Student: What is the target?

Tutor: An SRPBCC family protein from Bacteroidota. Its site is a largely hydrophobic groove lined by helices, strands and loops, with charged residues at the rim.

Student: The target sequence is: MTEFISERVEVTAPRSDVYNFLSDFTNFEHLMPEQIKNWKADEESCSFRIEGMADLSMRIASKSQDKNIHIVADGKNPIDYTLDCYLFEKSEDSCKVEIAFQADLNPFIKAMAARPLQNFVDMLAERLQKHFA

The starting minibinder is: SEKIEKLLEKYEKLFEKIDRVFDKARNGEEVEEESEVELELSSSSSSAGALVVAAAFYLLASVIVLQKAVNNQ

Folding the sequences together gives this model.
């Protein structure tokens, strides 16, 4: 089991605002780049196609109010992976966020993808920070 | 197998391109696309954020595709 955890970034918004944003996949439609095709979402799940690559889907498997959102691979998937968003109190108008990616990777793939996957979780956290900036 | 070796080489190059996109975005530099997967740069001057998100999803999809190929051998 392999896990990549982002740096903990400060987000200039109340923890509840960040939680509410992350808890509903329909909030992300207008943020998707043009390479993401066939975006379909409801509050707890989404599916889309990444041009030239694959179809993906995921769902919120559990969430803890204002603390975390646990997202898992949905549908038929060759691997199970998770994305977790952790929220930490900082002040009334700010919080800290940490993103974690977890998957059971073949050792060769882990060795090759370790650096880009670490960058992946860090970039997700930074994008969330910029969204509320 | 030979199929897996060639696939790993292809995706290794893709991962290097994705890392360059991430590095340039973190340094505040303008990002130019280059990818076998056609991570094409928009002509918009402020599209660096969109390219980073696309690269992140291409990375996720690549890991999934590659793991599937290895598991099927």
């Amino acid at each position: 089991m392999t896990e990549f955890i982002s740096e903990r970034v400060e987000v200039t918004a109340p923890r509840s605002d960040v939680y509410n944003f992350l808890s509903d996949f329909t909030n992300f439609e207008h943020l998707m780049p043009e390479q993401i095709k066939n975006w379909k979402a409801d509050e707890e799940s989404c599916s889309f196609r990444i041009e030239g690559m694959a179809d993906l889907s995921m769902r919120i498997a559990s969430k803890s109010q204002d603390k975390n959102i646990h997202i898992v691979a949905d549908g038929k998937n060759p691997i199970d992976y998770t994305l977790d968003c952790y929220l930490f109190e900082k002040s009334e108008d700010s919080c800290k966020v940490e993103i974690a990616f977890q998957a059971d990777l073949n050792p060769f793939i882990k060795a090759m993808a370790a650096r880009p996957l670490q960058n992946f979780v860090d970039m997700l956290a930074e994008r969330l920070q910029k969204h509320f900036a | 197998s030979e199929k897996i070796e060639k696939l790993l080489e292809k995706y290794e190059k893709l991962f290097e391109k994705i890392d360059r996109v991430f590095d340039k975005a973190r340094n505040g530099e303008e990002v130019e696309e280059e990818s076998e997967v056609e991570l094409e740069l928009s002509s918009s001057s402020s599209s660096a954020g969109a390219l980073v998100v696309a690269a992140a999803f291409y990375l996720l999809a690549s890991v999934i595709v590659l793991q599937k190929a290895v598991n099927n051998q």

How do they meet?

Tutor: The binder's third helix lies in the groove, while its first runs along the target helix bearing Met112 and Met123. All structures here are computed models, and all binding outcomes are predictions drawn from them. Each variant is compared with the incumbent, the best design so far.

Student: In the first helix, take leucine 8 to histidine, phenylalanine 22 to asparagine and arginine 26 to alanine. Leu8 grazes target Met112, Phe22 rests on target Asn119, Phe120 and Met123, and Arg26 forms salt bridges with target Asp122 and Glu126. Does this variant enhance binding?

Tutor: No, it reduces predicted binding. No reliable pose emerges, so new contacts are unknown. Losing both a ring and a positive charge plausibly hurts, but no substitution is isolated.

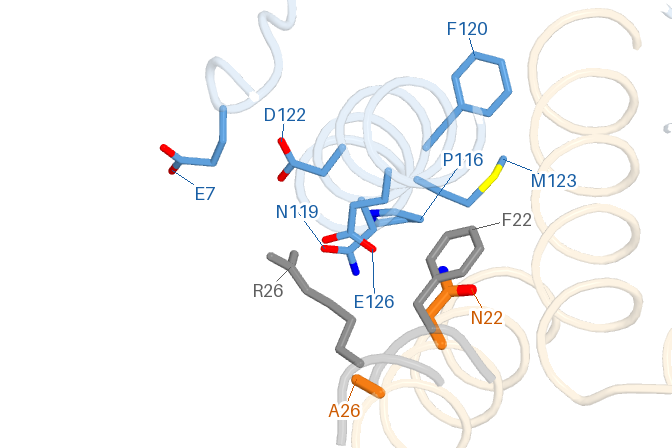
Phenylalanine 22 to asparagine and arginine 26 to alanine near target Met123 and Glu126, with old side chains gray, new ones orange and target residues blue. These views use one predicted model apiece and draw its polar contacts as dashes; the text goes by what most predictions agree on, which may be fewer bonds.

Student: How does leucine 8 to phenylalanine, at the edge of target Met112, compare with the incumbent?

Tutor: Predicted affinity matches closely. The ring reaches target Phe108 and Met112, but binder Gln67 and Val70 lose some packing, perhaps cancelling the gain.

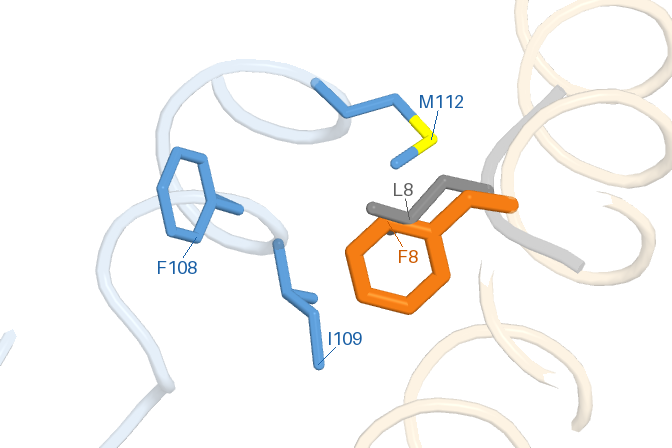
Leucine 8 to phenylalanine beside target Phe108 and Met112.

Student: In the third helix, Ala54 touches target Pro33, Tyr58 covers target Gln35, Ile50 and Met53, and Lys68 meets target Pro78. Do alanine 54 to leucine, tyrosine 58 to aspartate and lysine 68 to alanine bring stronger binding?

Tutor: No, modelled binding matches the incumbent's. Leu54 meets target Gln35, Asp58 keeps only target Met53, and Ala68 still touches target Pro78. The leucine may offset the lost ring.

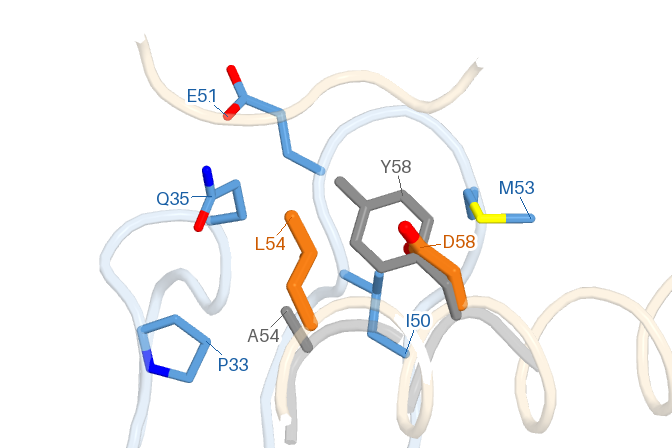
Tyrosine 58 to aspartate and alanine 54 to leucine near target Gln35 and Met53.

Student: Ala50 just brushes target Pro33. Does alanine 50 to glutamine make the binder stickier?

Tutor: No, about equally sticky in the prediction. Glutamine skims target Leu31, Met32 and Pro33, probably too lightly to matter.

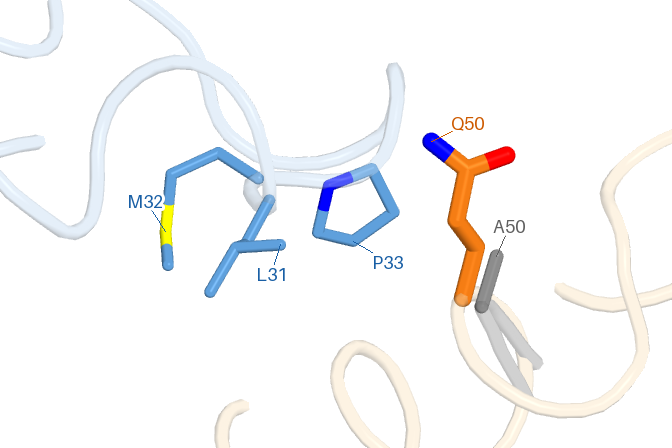
Alanine 50 to glutamine beside target Leu31, Met32 and Pro33.

Student: In the groove, Leu59 contacts target Pro116, Leu117 and Phe120, Val63 target Leu117, and Ile64 target Leu56, Ile79 and Tyr81. Would leucine 59 to tyrosine, valine 63 to tyrosine and isoleucine 64 to tryptophan change binding?

Tutor: Yes, it is predicted to be far weaker, with no dependable pose. Three bulky rings may overfill the groove, though none can be blamed individually.

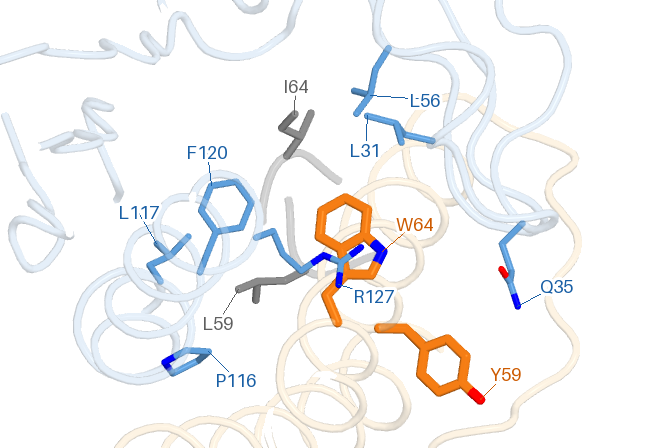
Isoleucine 64 to tryptophan and leucine 59 to tyrosine, overlaid on the earlier design's pose, near target Leu56 and Phe120.

Student: Is alanine 54 to leucine alone, next to target Pro33, a help, a hindrance or neither?

Tutor: Neither, by prediction. Leucine touches target Pro33 and Gln35, while binder Tyr58 loses Gln35, so it looks like a trade.

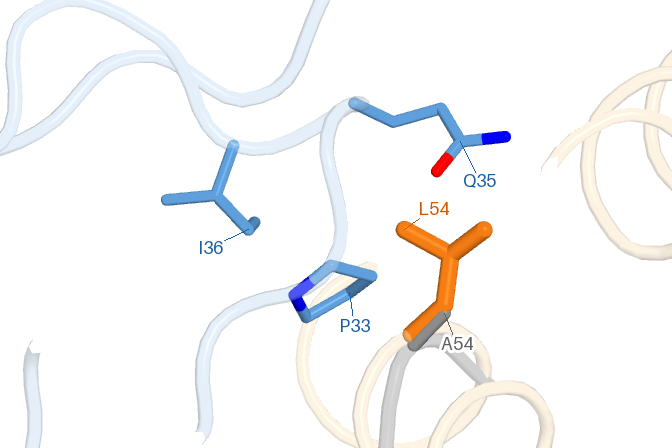
Alanine 54 to leucine beside target Pro33 and Gln35.

Student: Near the binder's end, Asn71 grazes target Ile79. Does asparagine 71 to aspartate enhance binding?

Tutor: No, computed binding is essentially unaltered. Aspartate finds no lasting partner, suggesting this position contributes little.

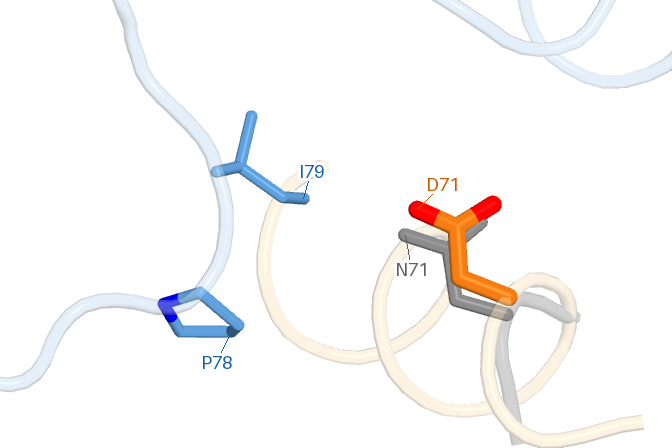
Asparagine 71 to aspartate near target Pro78 and Ile79.

Student: Asp19 pairs with target Arg115 and hydrogen-bonds to target Asn119, Val21 has no steady partner, and Ala56 touches target Phe120. How do aspartate 19 to asparagine, valine 21 to isoleucine and alanine 56 to methionine compare?

Tutor: They far outperform the incumbent in predicted affinity, and all three carry forward. Asn19 keeps only target Pro116, Ile21 stays off the interface, and Met56 reaches target Phe120, Met123 and Leu124. Flexible methionine filling hydrophobic space is a likely explanation, but it is not tested alone.

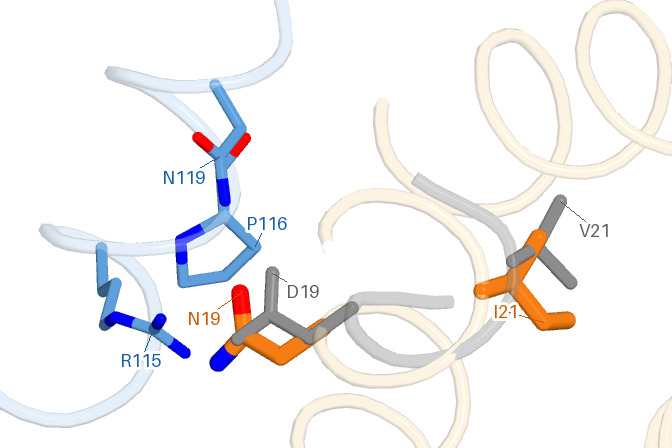
Aspartate 19 to asparagine and valine 21 to isoleucine, with target Arg115, Pro116 and Asn119.

Student: Glu12 lies on target Met112, Arg26 pairs with target Asp122 and Glu126, and Leu41, in a loop, touches target Gln35. Do glutamate 12 to aspartate, arginine 26 to glutamine and leucine 41 to glutamate strengthen binding?

Tutor: No, modelled binding weakens. Asp12 keeps its contact, Glu41 loses its partner, and Gln26 retains only target Met123. Both variants lacking Arg26 fare worse, suggesting its salt bridges matter, though each includes other substitutions.

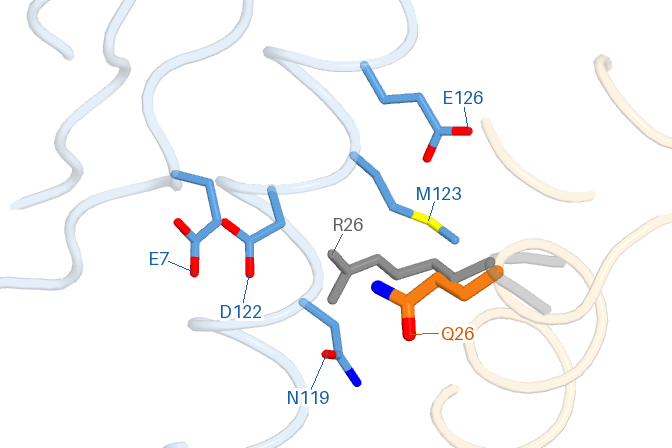
Arginine 26 to glutamine near target Asp122, Met123 and Glu126.

Student: Ser42 brushes target Glu34 and Ala50 target Pro33. Gln67 nestles among target Ile79, Leu105 and Ile109, hydrogen-bonding to the backbone of target Asn106. Do serine 42 to glutamate, alanine 50 to leucine and glutamine 67 to aspartate make it stickier?

Tutor: No, much less sticky in the prediction. Leu50 settles on target Pro33, but Glu42 sits near the like-charged target Glu34, and the shorter Asp67 keeps only target Ile79. Repulsion and the lost hydrogen bond could both contribute.

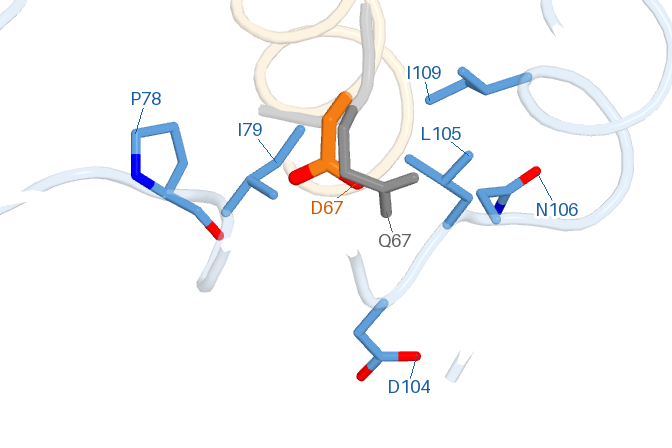
Glutamine 67 to aspartate near target Ile79, Asn106 and Ile109.

Student: Leu59 sits against target Pro116, Leu117 and Phe120. Would leucine 59 to phenylalanine bind any differently?

Tutor: Yes, more strongly by prediction, and it joins the incumbent. The partners stay the same, but the ring probably fills the space better. Binder Asn19 and Asp23 also gain hydrogen bonds to target Asn119. So the earlier tyrosine variant does not rule out a ring here.

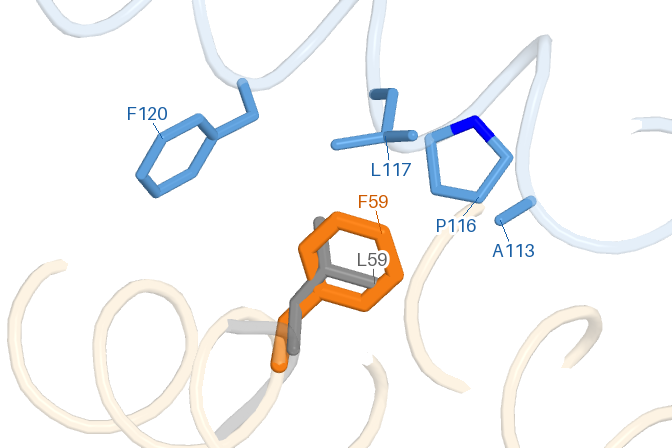
Leucine 59 to phenylalanine among target Pro116, Leu117 and Phe120.

Student: Phe22 now touches target Pro116, Asn119 and Met123, Val53 target Pro33 and Arg127, and Lys68 target Ile79. What is your verdict on phenylalanine 22 to leucine, valine 53 to leucine and lysine 68 to glutamate?

Tutor: A large predicted hindrance. Leu22 keeps only target Asn119, Leu53 holds the same partners, and Glu68 shifts to target Pro78. I suspect the lost ring, although the charge reversal could matter too.

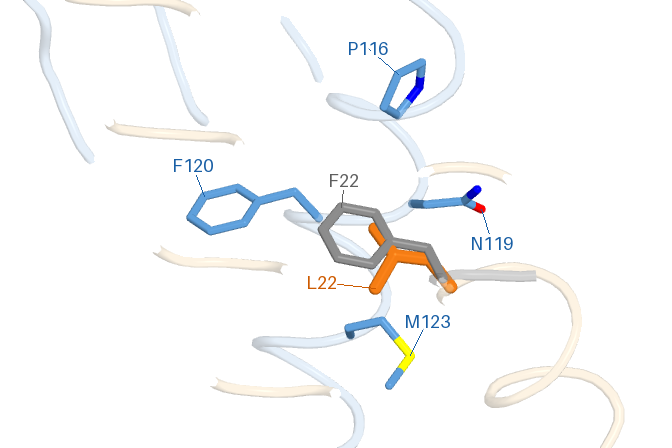
Phenylalanine 22 to leucine near target Pro116, Asn119 and Met123.

Student: Phe59 lies against target Pro116, Leu117 and Phe120. Does phenylalanine 59 to methionine enhance binding?

Tutor: No, it sharply reduces computed binding. Methionine loses target Phe120, which both leucine and phenylalanine reach. This pocket seems to need shape as well as hydrophobicity.

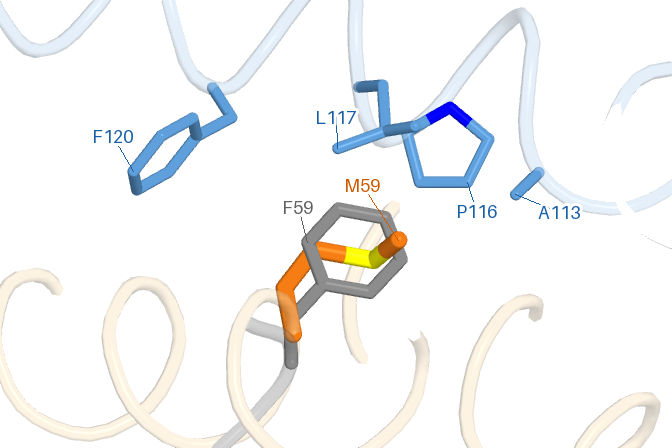
Phenylalanine 59 to methionine among target Pro116, Leu117 and Phe120.

Student: Leu8 and Glu12 both touch target Met112, and Ala50 grazes target Pro33. How do leucine 8 to phenylalanine, glutamate 12 to lysine and alanine 50 to glutamine compare?

Tutor: They closely match the incumbent's predicted affinity. Phe8 adds target Phe108, while Lys12 and Gln50 keep the old contacts. These peripheral positions appear tolerant, even of a reversed charge.

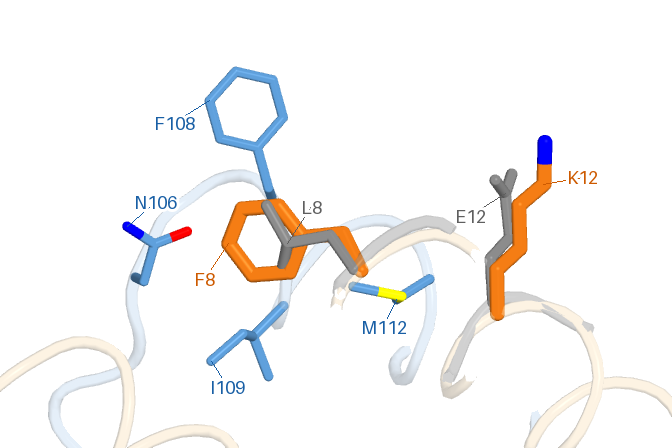
Leucine 8 to phenylalanine and glutamate 12 to lysine near target Phe108 and Met112.

Student: Ala50 skims target Pro33, Val53 meets target Pro33 and Arg127, and Val65 touches target Met53. Do alanine 50 to glutamine, valine 53 to leucine and valine 65 to glutamate bring stronger binding?

Tutor: Yes, stronger binding is predicted, and all three carry forward. Gln50 now rests on target Pro33, Leu53 keeps its partners, and Glu65 adds a hydrogen bond to the backbone of target Ala54. The binder's loop also gains hydrogen bonds to target Gln35 and Glu51. Gln50 was neutral alone, so the other substitutions, or the combination, probably account for the gain.

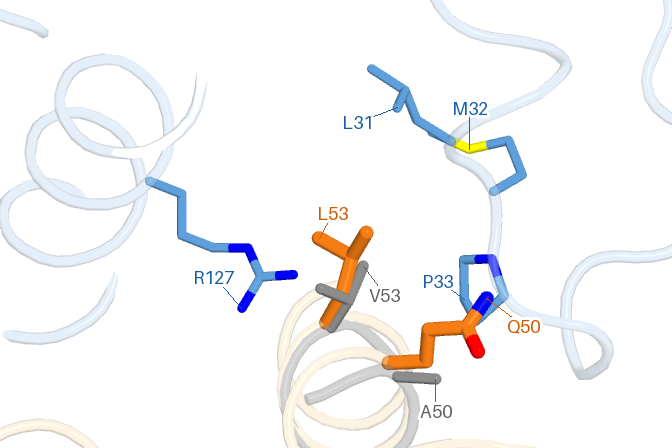
Valine 53 to leucine and alanine 50 to glutamine near target Pro33 and Arg127.

Student: Binder Ala54 now touches target Pro33 and Gln35. Does alanine 54 to leucine make this incumbent stickier?

Tutor: No, far less sticky in the model, although it was neutral earlier. Leucine keeps both partners, but binder Leu41, Ser42 and Ser44 lose contacts with target Gln35 or Glu34. With the loop now docked there, extra bulk probably displaces it.

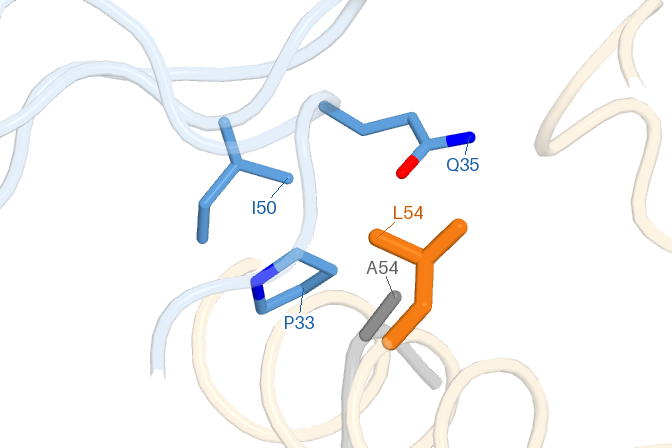
Alanine 54 to leucine near target Pro33, Gln35 and Ile50.

Student: Tyr58 covers target Ile50 and Met53. Would tyrosine 58 to aspartate change binding?

Tutor: Yes, it is expected to be far weaker. Aspartate abandons that hydrophobic patch and hydrogen-bonds to target Gln35, while the binder's loop loses contacts with Gln35 and Glu51. The earlier variant containing it was neutral, so the cost seems to depend on context, perhaps on that docked loop.

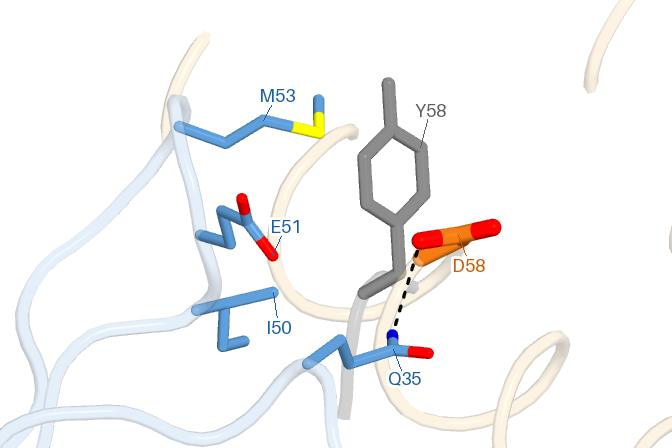
Tyrosine 58 to aspartate near target Gln35, Ile50 and Met53.

Student: Which design comes out best?

Tutor: The one carrying Asn19, Ile21, Gln50, Leu53, Met56, Phe59 and Glu65. It has a confidently modelled interface and is predicted to bind far better than the start.

Its sequence is: SEKIEKLLEKYEKLFEKINRIFDKARNGEEVEEESEVELELSSSSSSAGQLVLAAMFYFLASVIELQKAVNNQ

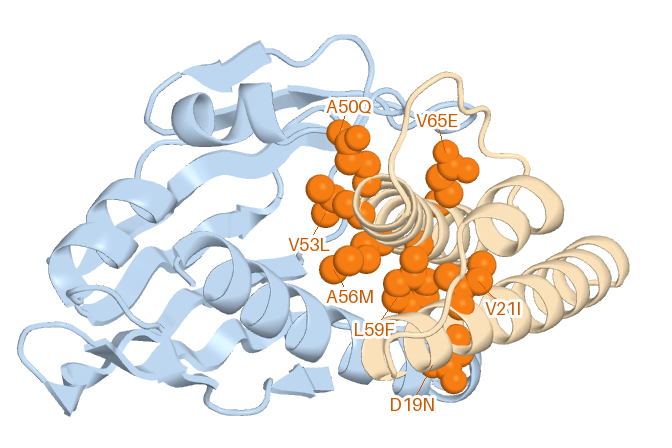
The whole final complex, with the target pale blue, the binder pale orange and side chains that differ from the start as orange spheres.

Student: So what does this target want from a binder?

Tutor: The predictions favor a hydrophobic third helix fitted to the groove. The clearest case is phenylalanine at 59, against target Phe120. Around it, binder Met56 reaches target Met123 and Leu124, while Phe57, Leu60 and Ile64 line the groove.

At the rim, they favor the binder's aromatic Phe22, positive Arg26 facing target Asp122 and Glu126, and Gln67 and Glu65 hydrogen-bonding to target backbone, although that evidence comes from combined substitutions. Once the binder's loop docks on target Glu34 and Gln35, they favor small alanine at 54 and tyrosine at 58. Binder positions 8, 12 and 71 look forgiving.

They disfavor methionine at 59, several large rings added to the groove together, probably an acid beside target Glu34, and substitutions that dislodge the loop, even ones that looked harmless in an earlier design.